Engineer: A tryptophan lies on a strand of our target, an anti-sigma regulatory factor from Cyanophyceae, near a loop carrying a proline and an aspartate. The binder is a nanobody, numbered sequentially rather than by an antibody scheme.

Target: MTQSHRLQVNTNLEELAQILDWFNSHYQEKLTRSVLIKSQTILAEAFTNAVRHAHRDKRTETPIEIVVYLHPDQIELQVWDFGPEFDWEQQLKQVQEADPVNAEASGGRGIYLIARLADRFRYYRTPDERNCLQMINDFRTEPVSGQESGIRSQPSQSVSRQEPGVRSQH

Starting binder: QVQLQESGGGLVQAGGSLRLSCAASGNTSSIGAMGWYRQAPGKEREFVAGIGSGYTSYADSVKGRFTISRDNAKNTVYLQMNSLKPEDTAVYYCAAFDATSFKNYWGQGTQVTVSS

Analyst: That tryptophan is the target's W80. The binder's CDR3 residue F97 rests against it and against the target's Y124, T126 and P127. All structures and outcomes here are computed, with no measurement behind them. Each mutant is compared with the parent, the best design so far, and its swaps carry forward only if it does better.

Engineer: With I to P at position 51, is the binder predicted to hold on more firmly?

Analyst: No, about as firmly. Either side chain at this CDR2 position only grazes the target's D128. The binder's Y55 and F102 pick up contacts, without evident benefit.

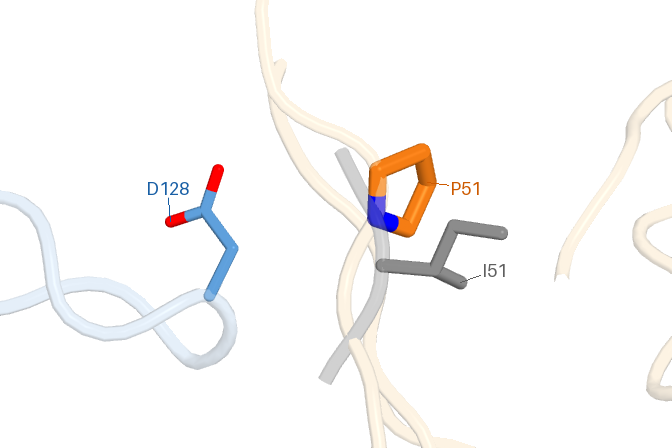
I to P at 51 near the target's D128, with the old side chain gray, the new orange and the target blue. The close-ups each come from a single predicted structure, whose polar contacts are dashed; the text goes by what most predictions agree on, which may be fewer bonds.

Engineer: Will Y to K at 55, with F to V at 97, engage the target more strongly?

Analyst: No, less strongly in the prediction, which cannot place the binder reliably. In the parent, CDR2's Y55 leans on the target's F82, and F97 covers the W80 patch. Losing either ring could be responsible.

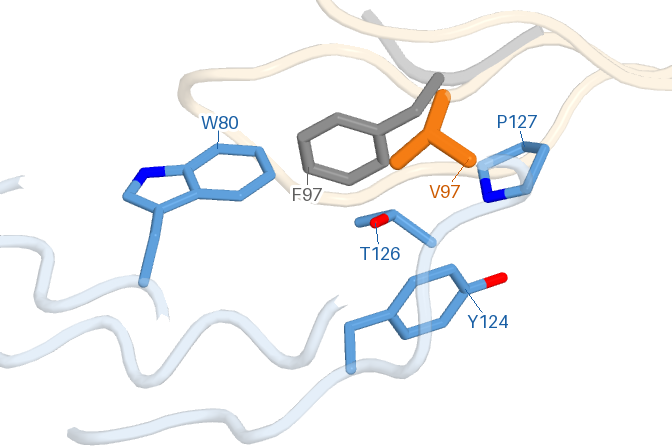
F to V at 97, overlaid on the parent's pose, by the target's W80, Y124 and P127.

Engineer: Do G to V at 54 and S to H at 57 tighten or loosen the modelled complex?

Analyst: They tighten it, giving a new parent. In CDR2, V54 brushes the target's Q8, where glycine made no steady contact. S57 only skimmed the target's loop, whereas H57 reaches F82 and hydrogen bonds to E129. The binder's S53 also gains a bond to E65, and its Y37 to the P127 backbone. The swaps' shares can't be separated.

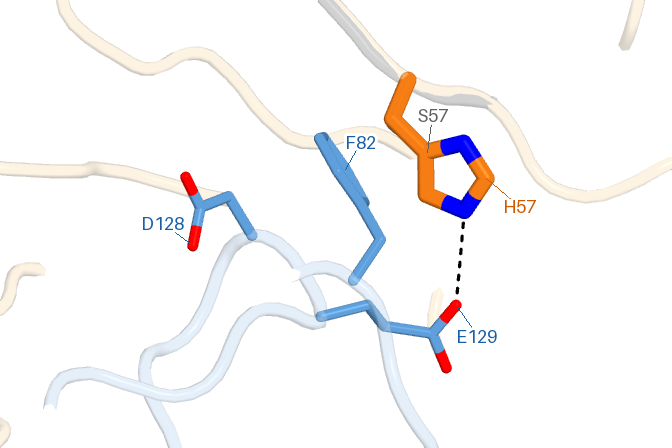
S to H at 57 by the target's F82, D128 and E129.

Engineer: Do G to D at 35 and F to L at 97 make the binder stickier?

Analyst: No, far less sticky by prediction, with no dependable pose. CDR1's G35 just touches the target's P127, so aspartate may crowd that acidic loop, while leucine lacks F97's flat face.

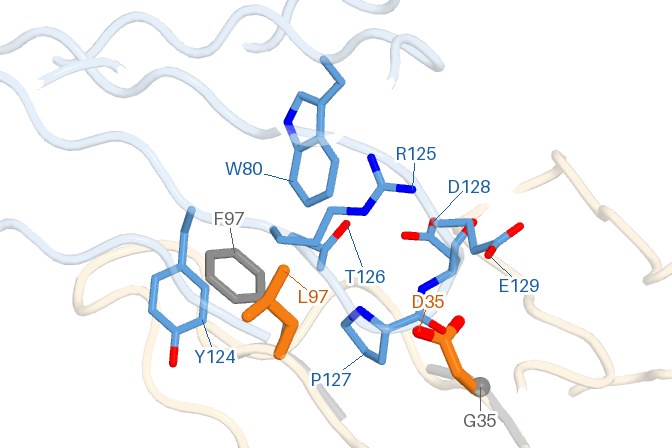
Both swaps, overlaid on the parent's pose, by the target's W80, P127 and D128.

Engineer: What is the net effect of S to D at 53 with F to W at 102?

Analyst: A net loss in predicted binding. D53 trades serine's hydrogen bond to the target's E65 for a salt bridge with R6, but sits near E65's like charge. In CDR3, W102 keeps the target's R122, Y124, C132 and Q134 but loses Y123. Repulsion is plausible, though either swap may contribute.

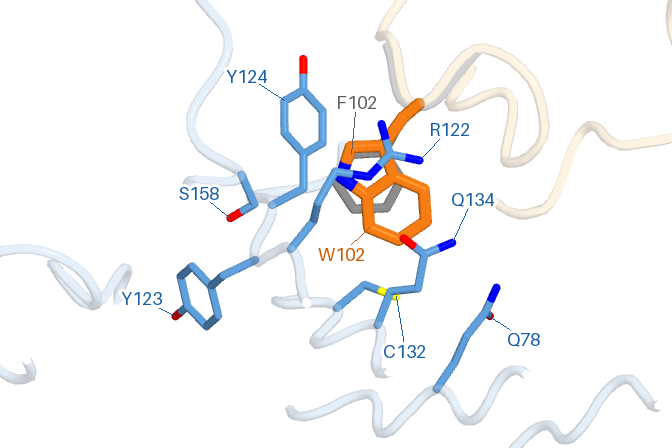
F to W at 102 by the target's R122, Y124 and Q134.

Engineer: Would G to S at 35 give a firmer hold?

Analyst: No, a much weaker one is predicted, and the pose becomes uncertain. Since this small swap acts alone, I infer that P127 leaves no room for a side chain, or that the binder's fold needs glycine here.

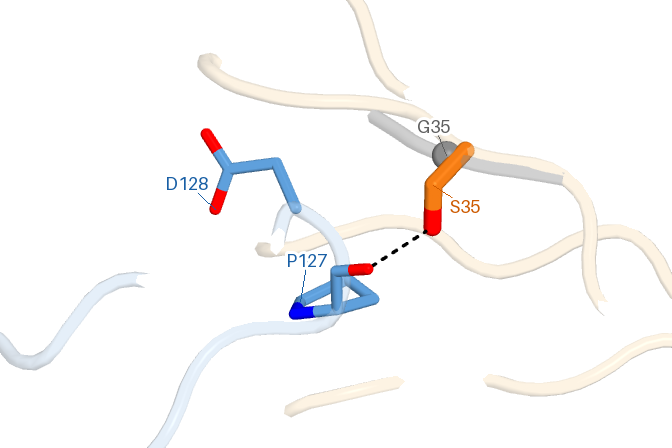
G to S at 35 by the target's P127 and D128.

Engineer: Will S to A at 101 and F to Y at 102 strengthen engagement?

Analyst: No, expect it to be far weaker, with no trustworthy pose. S101 only grazes the target's R122, while F102 nestles against Y124 and its neighbors. An added hydroxyl might fit poorly there, but that swap isn't isolated.

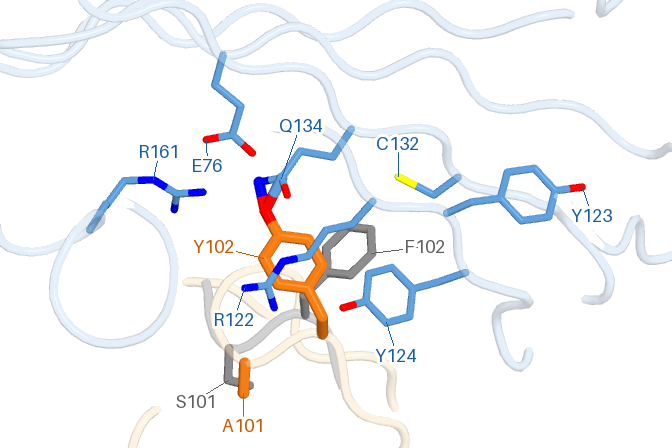
Both swaps by the target's R122, Y124 and Q134.

Engineer: Do G to Q at 52 and Y to V at 55 tighten or loosen things?

Analyst: They loosen the modelled complex greatly, leaving its arrangement unclear. CDR2's G52 lies just against the target's D128 and R130, where glutamine may not fit. Valine also removes the ring that meets P63 and F82.

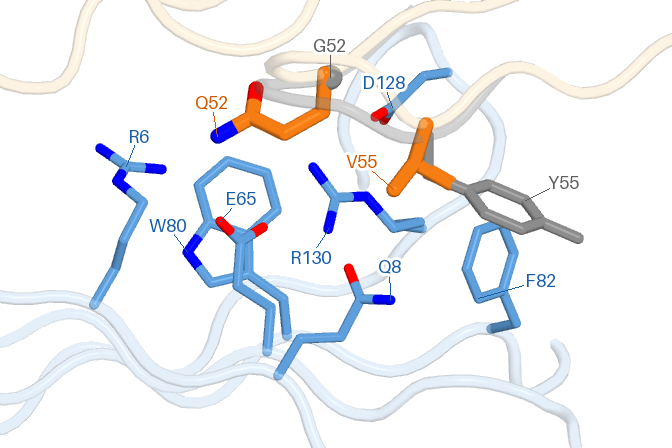
Both swaps, overlaid on the parent's pose, by the target's F82, D128 and R130.

Engineer: Is the binder stickier with I to F at 51 and A to D at 95?

Analyst: No, it is predicted to be much less sticky, without a convincing pose. CDR3's A95 sits against the target's P127, so aspartate would probably bury a charge. Phenylalanine, replacing a residue that scarcely meets D128, could also disturb the binder's core.

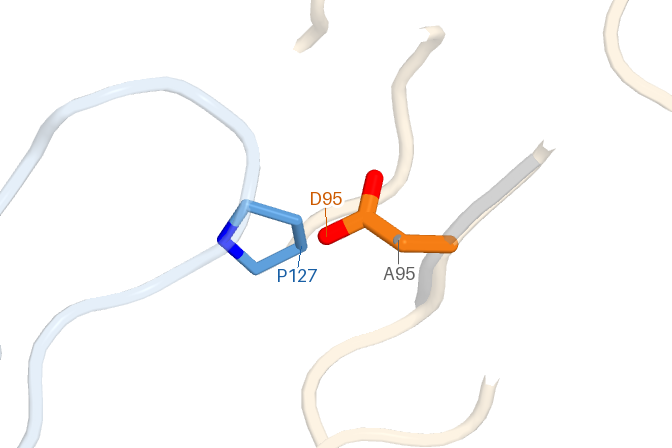
A to D at 95, overlaid on the parent's pose, by the target's P127.

Engineer: What do Y to G at 55 and K to R at 103 do on balance?

Analyst: No net effect is predicted. Position 55 gives up the target's P63 and F82, and either basic residue at 103 merely brushes Y124. Perhaps in compensation, the binder's V54 reaches P63, its Y37 bonds to E129 and its S53 to R130. The parent stays.

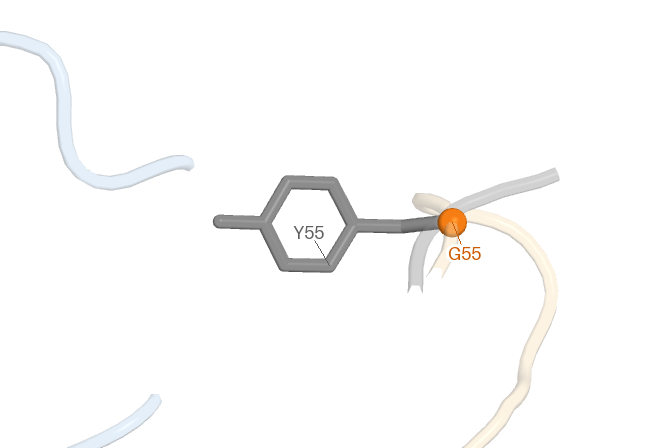
Y to G at 55, with no target residue close enough to draw.

Engineer: Would the binder grip more firmly with G to Y at 35?

Analyst: No, far less firmly in the model, which finds no settled pose. If serine is too much beside the target's P127, a ring presumably is too.

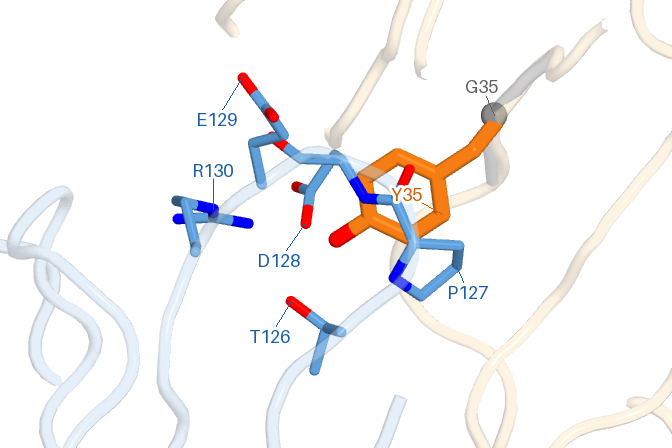
G to Y at 35, overlaid on the parent's pose, by the target's P127, D128 and E129.

Engineer: Will G to L at 35, with Y to R at 55, engage more strongly?

Analyst: No, much less strongly by prediction, and placement is unreliable. Arginine replaces the ring against the target's P63 and F82, but filling position 35 could suffice, given the single swaps there.

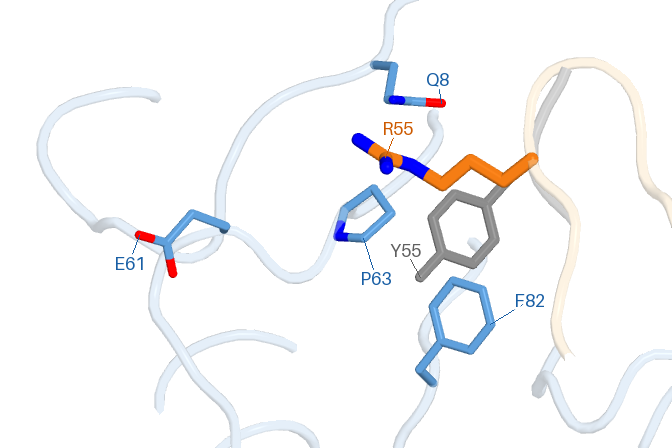
Y to R at 55, overlaid on the parent's pose, by the target's P63 and F82.

Engineer: Do A to P at 33 and Y to G at 55 tighten or loosen the complex?

Analyst: They tighten the modelled complex greatly, and both carry forward. CDR1's P33 meets the target's W80 and D128, as alanine did. G55 loses its contacts, while Y37, S53 and V54 make the same gains as in the earlier glycine mutant. That one was neutral, which points toward proline, perhaps stiffening CDR1. Contacts don't explain the difference, though, and proline never appears alone.

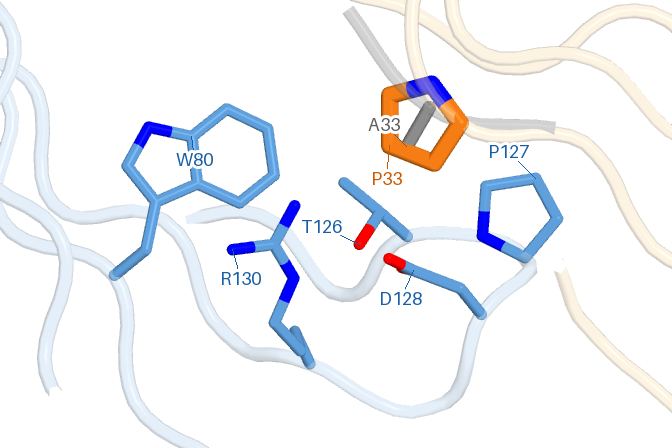
A to P at 33 by the target's W80, P127 and D128.

Engineer: Do S to R at 53 and V to S at 54 add stickiness?

Analyst: No, predicted stickiness falls sharply. S53 bonded to the target's E65 and R130; arginine forms a salt bridge with E65 but approaches the positive R6. S54 keeps F82 and R130 but loses valine's packing on P63 and E65. The binder's Y37 also loses its hydrogen bonds.

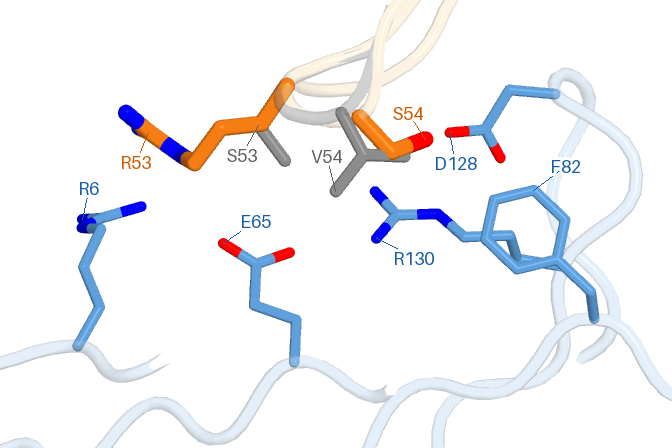
Both swaps by the target's R6, E65, F82 and R130.

Engineer: And the net effect of G to L at 50 with S to R at 53?

Analyst: A large predicted loss, with no credible pose. CDR2's G50 skims the target's P127 and D128, so leucine may collide. Arginine again displaces the serine that bridges E65 and R130.

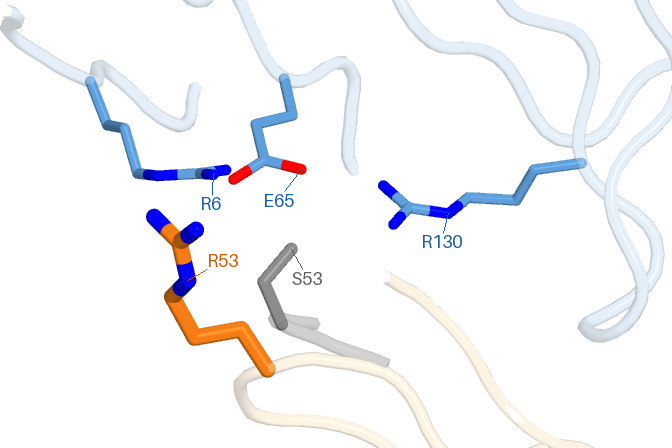
S to R at 53, overlaid on the parent's pose, by the target's R6, E65 and R130.

Engineer: Would A to L at 99 hold the target more firmly?

Analyst: Yes, more firmly in the prediction, making this the parent. Alanine had no steady contact, but leucine reaches from CDR3 onto the target's W80. That hydrophobic contact apparently outweighs the binder's F102 leaving R122 and C132, and its N104 losing a backbone bond to Y124.

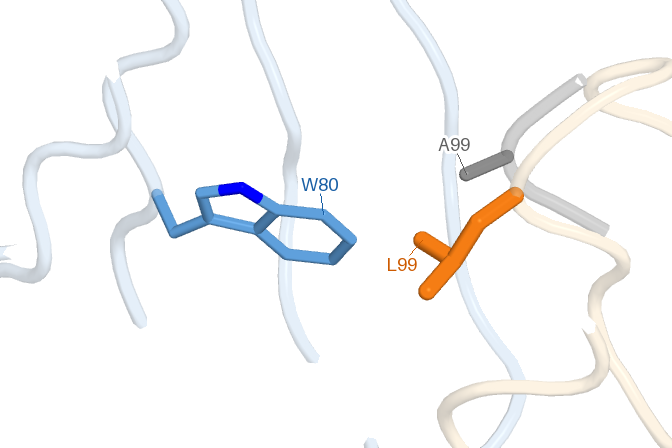
A to L at 99 by the target's W80.

Engineer: Will F to N at 97 let it engage more strongly?

Analyst: No, less strongly as modelled. Asparagine keeps the target's T126 and P127 but loses W80 and Y124, probably being too short and polar to span them. The binder's F102 regains R122, without making up the loss.

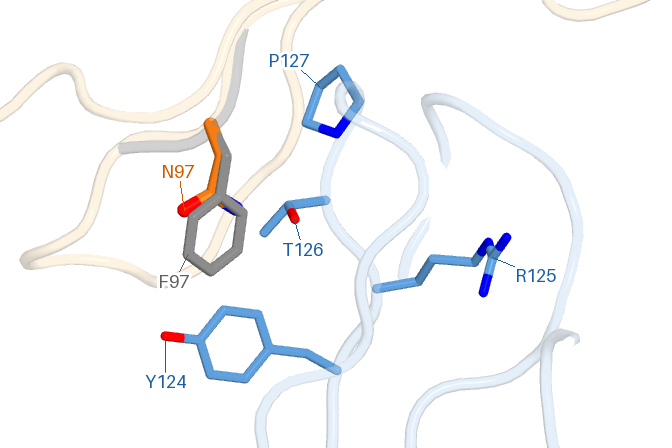
F to N at 97 by the target's Y124, T126 and P127.

Engineer: Which design comes out best, then?

Analyst: The one carrying P33, V54, G55, H57 and L99. It is predicted to bind far better than the start, with a confidently modelled interface.

Final binder: QVQLQESGGGLVQAGGSLRLSCAASGNTSSIGPMGWYRQAPGKEREFVAGIGSVGTHYADSVKGRFTISRDNAKNTVYLQMNSLKPEDTAVYYCAAFDLTSFKNYWGQGTQVTVSS

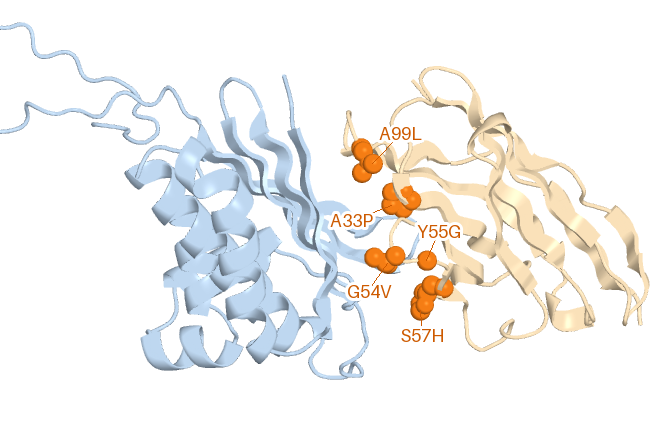
The final complex, target pale blue and binder pale orange, with changed side chains as orange spheres.

Engineer: What does this target want from a binder?

Analyst: The predictions favor hydrophobic cover for the target's W80 and Y124: phenylalanine at binder position 97 and leucine at 99, alongside P33 and F102. The target's P127 loop is held by the binder's A95, F47, Y37 and N104, the last two hydrogen bonding to its backbone region. In CDR2, the favored set is a small, neutral serine at 53 among the target's mixed charges, with V54 and H57 against F82. Position 55 can do without its ring.

Above all, the predictions favor keeping glycine at 35, and they disfavor shrinking 97. On less certain evidence from paired swaps, they also argue against bulk at 50 and 52, charge at 53 and 95, and changing F102.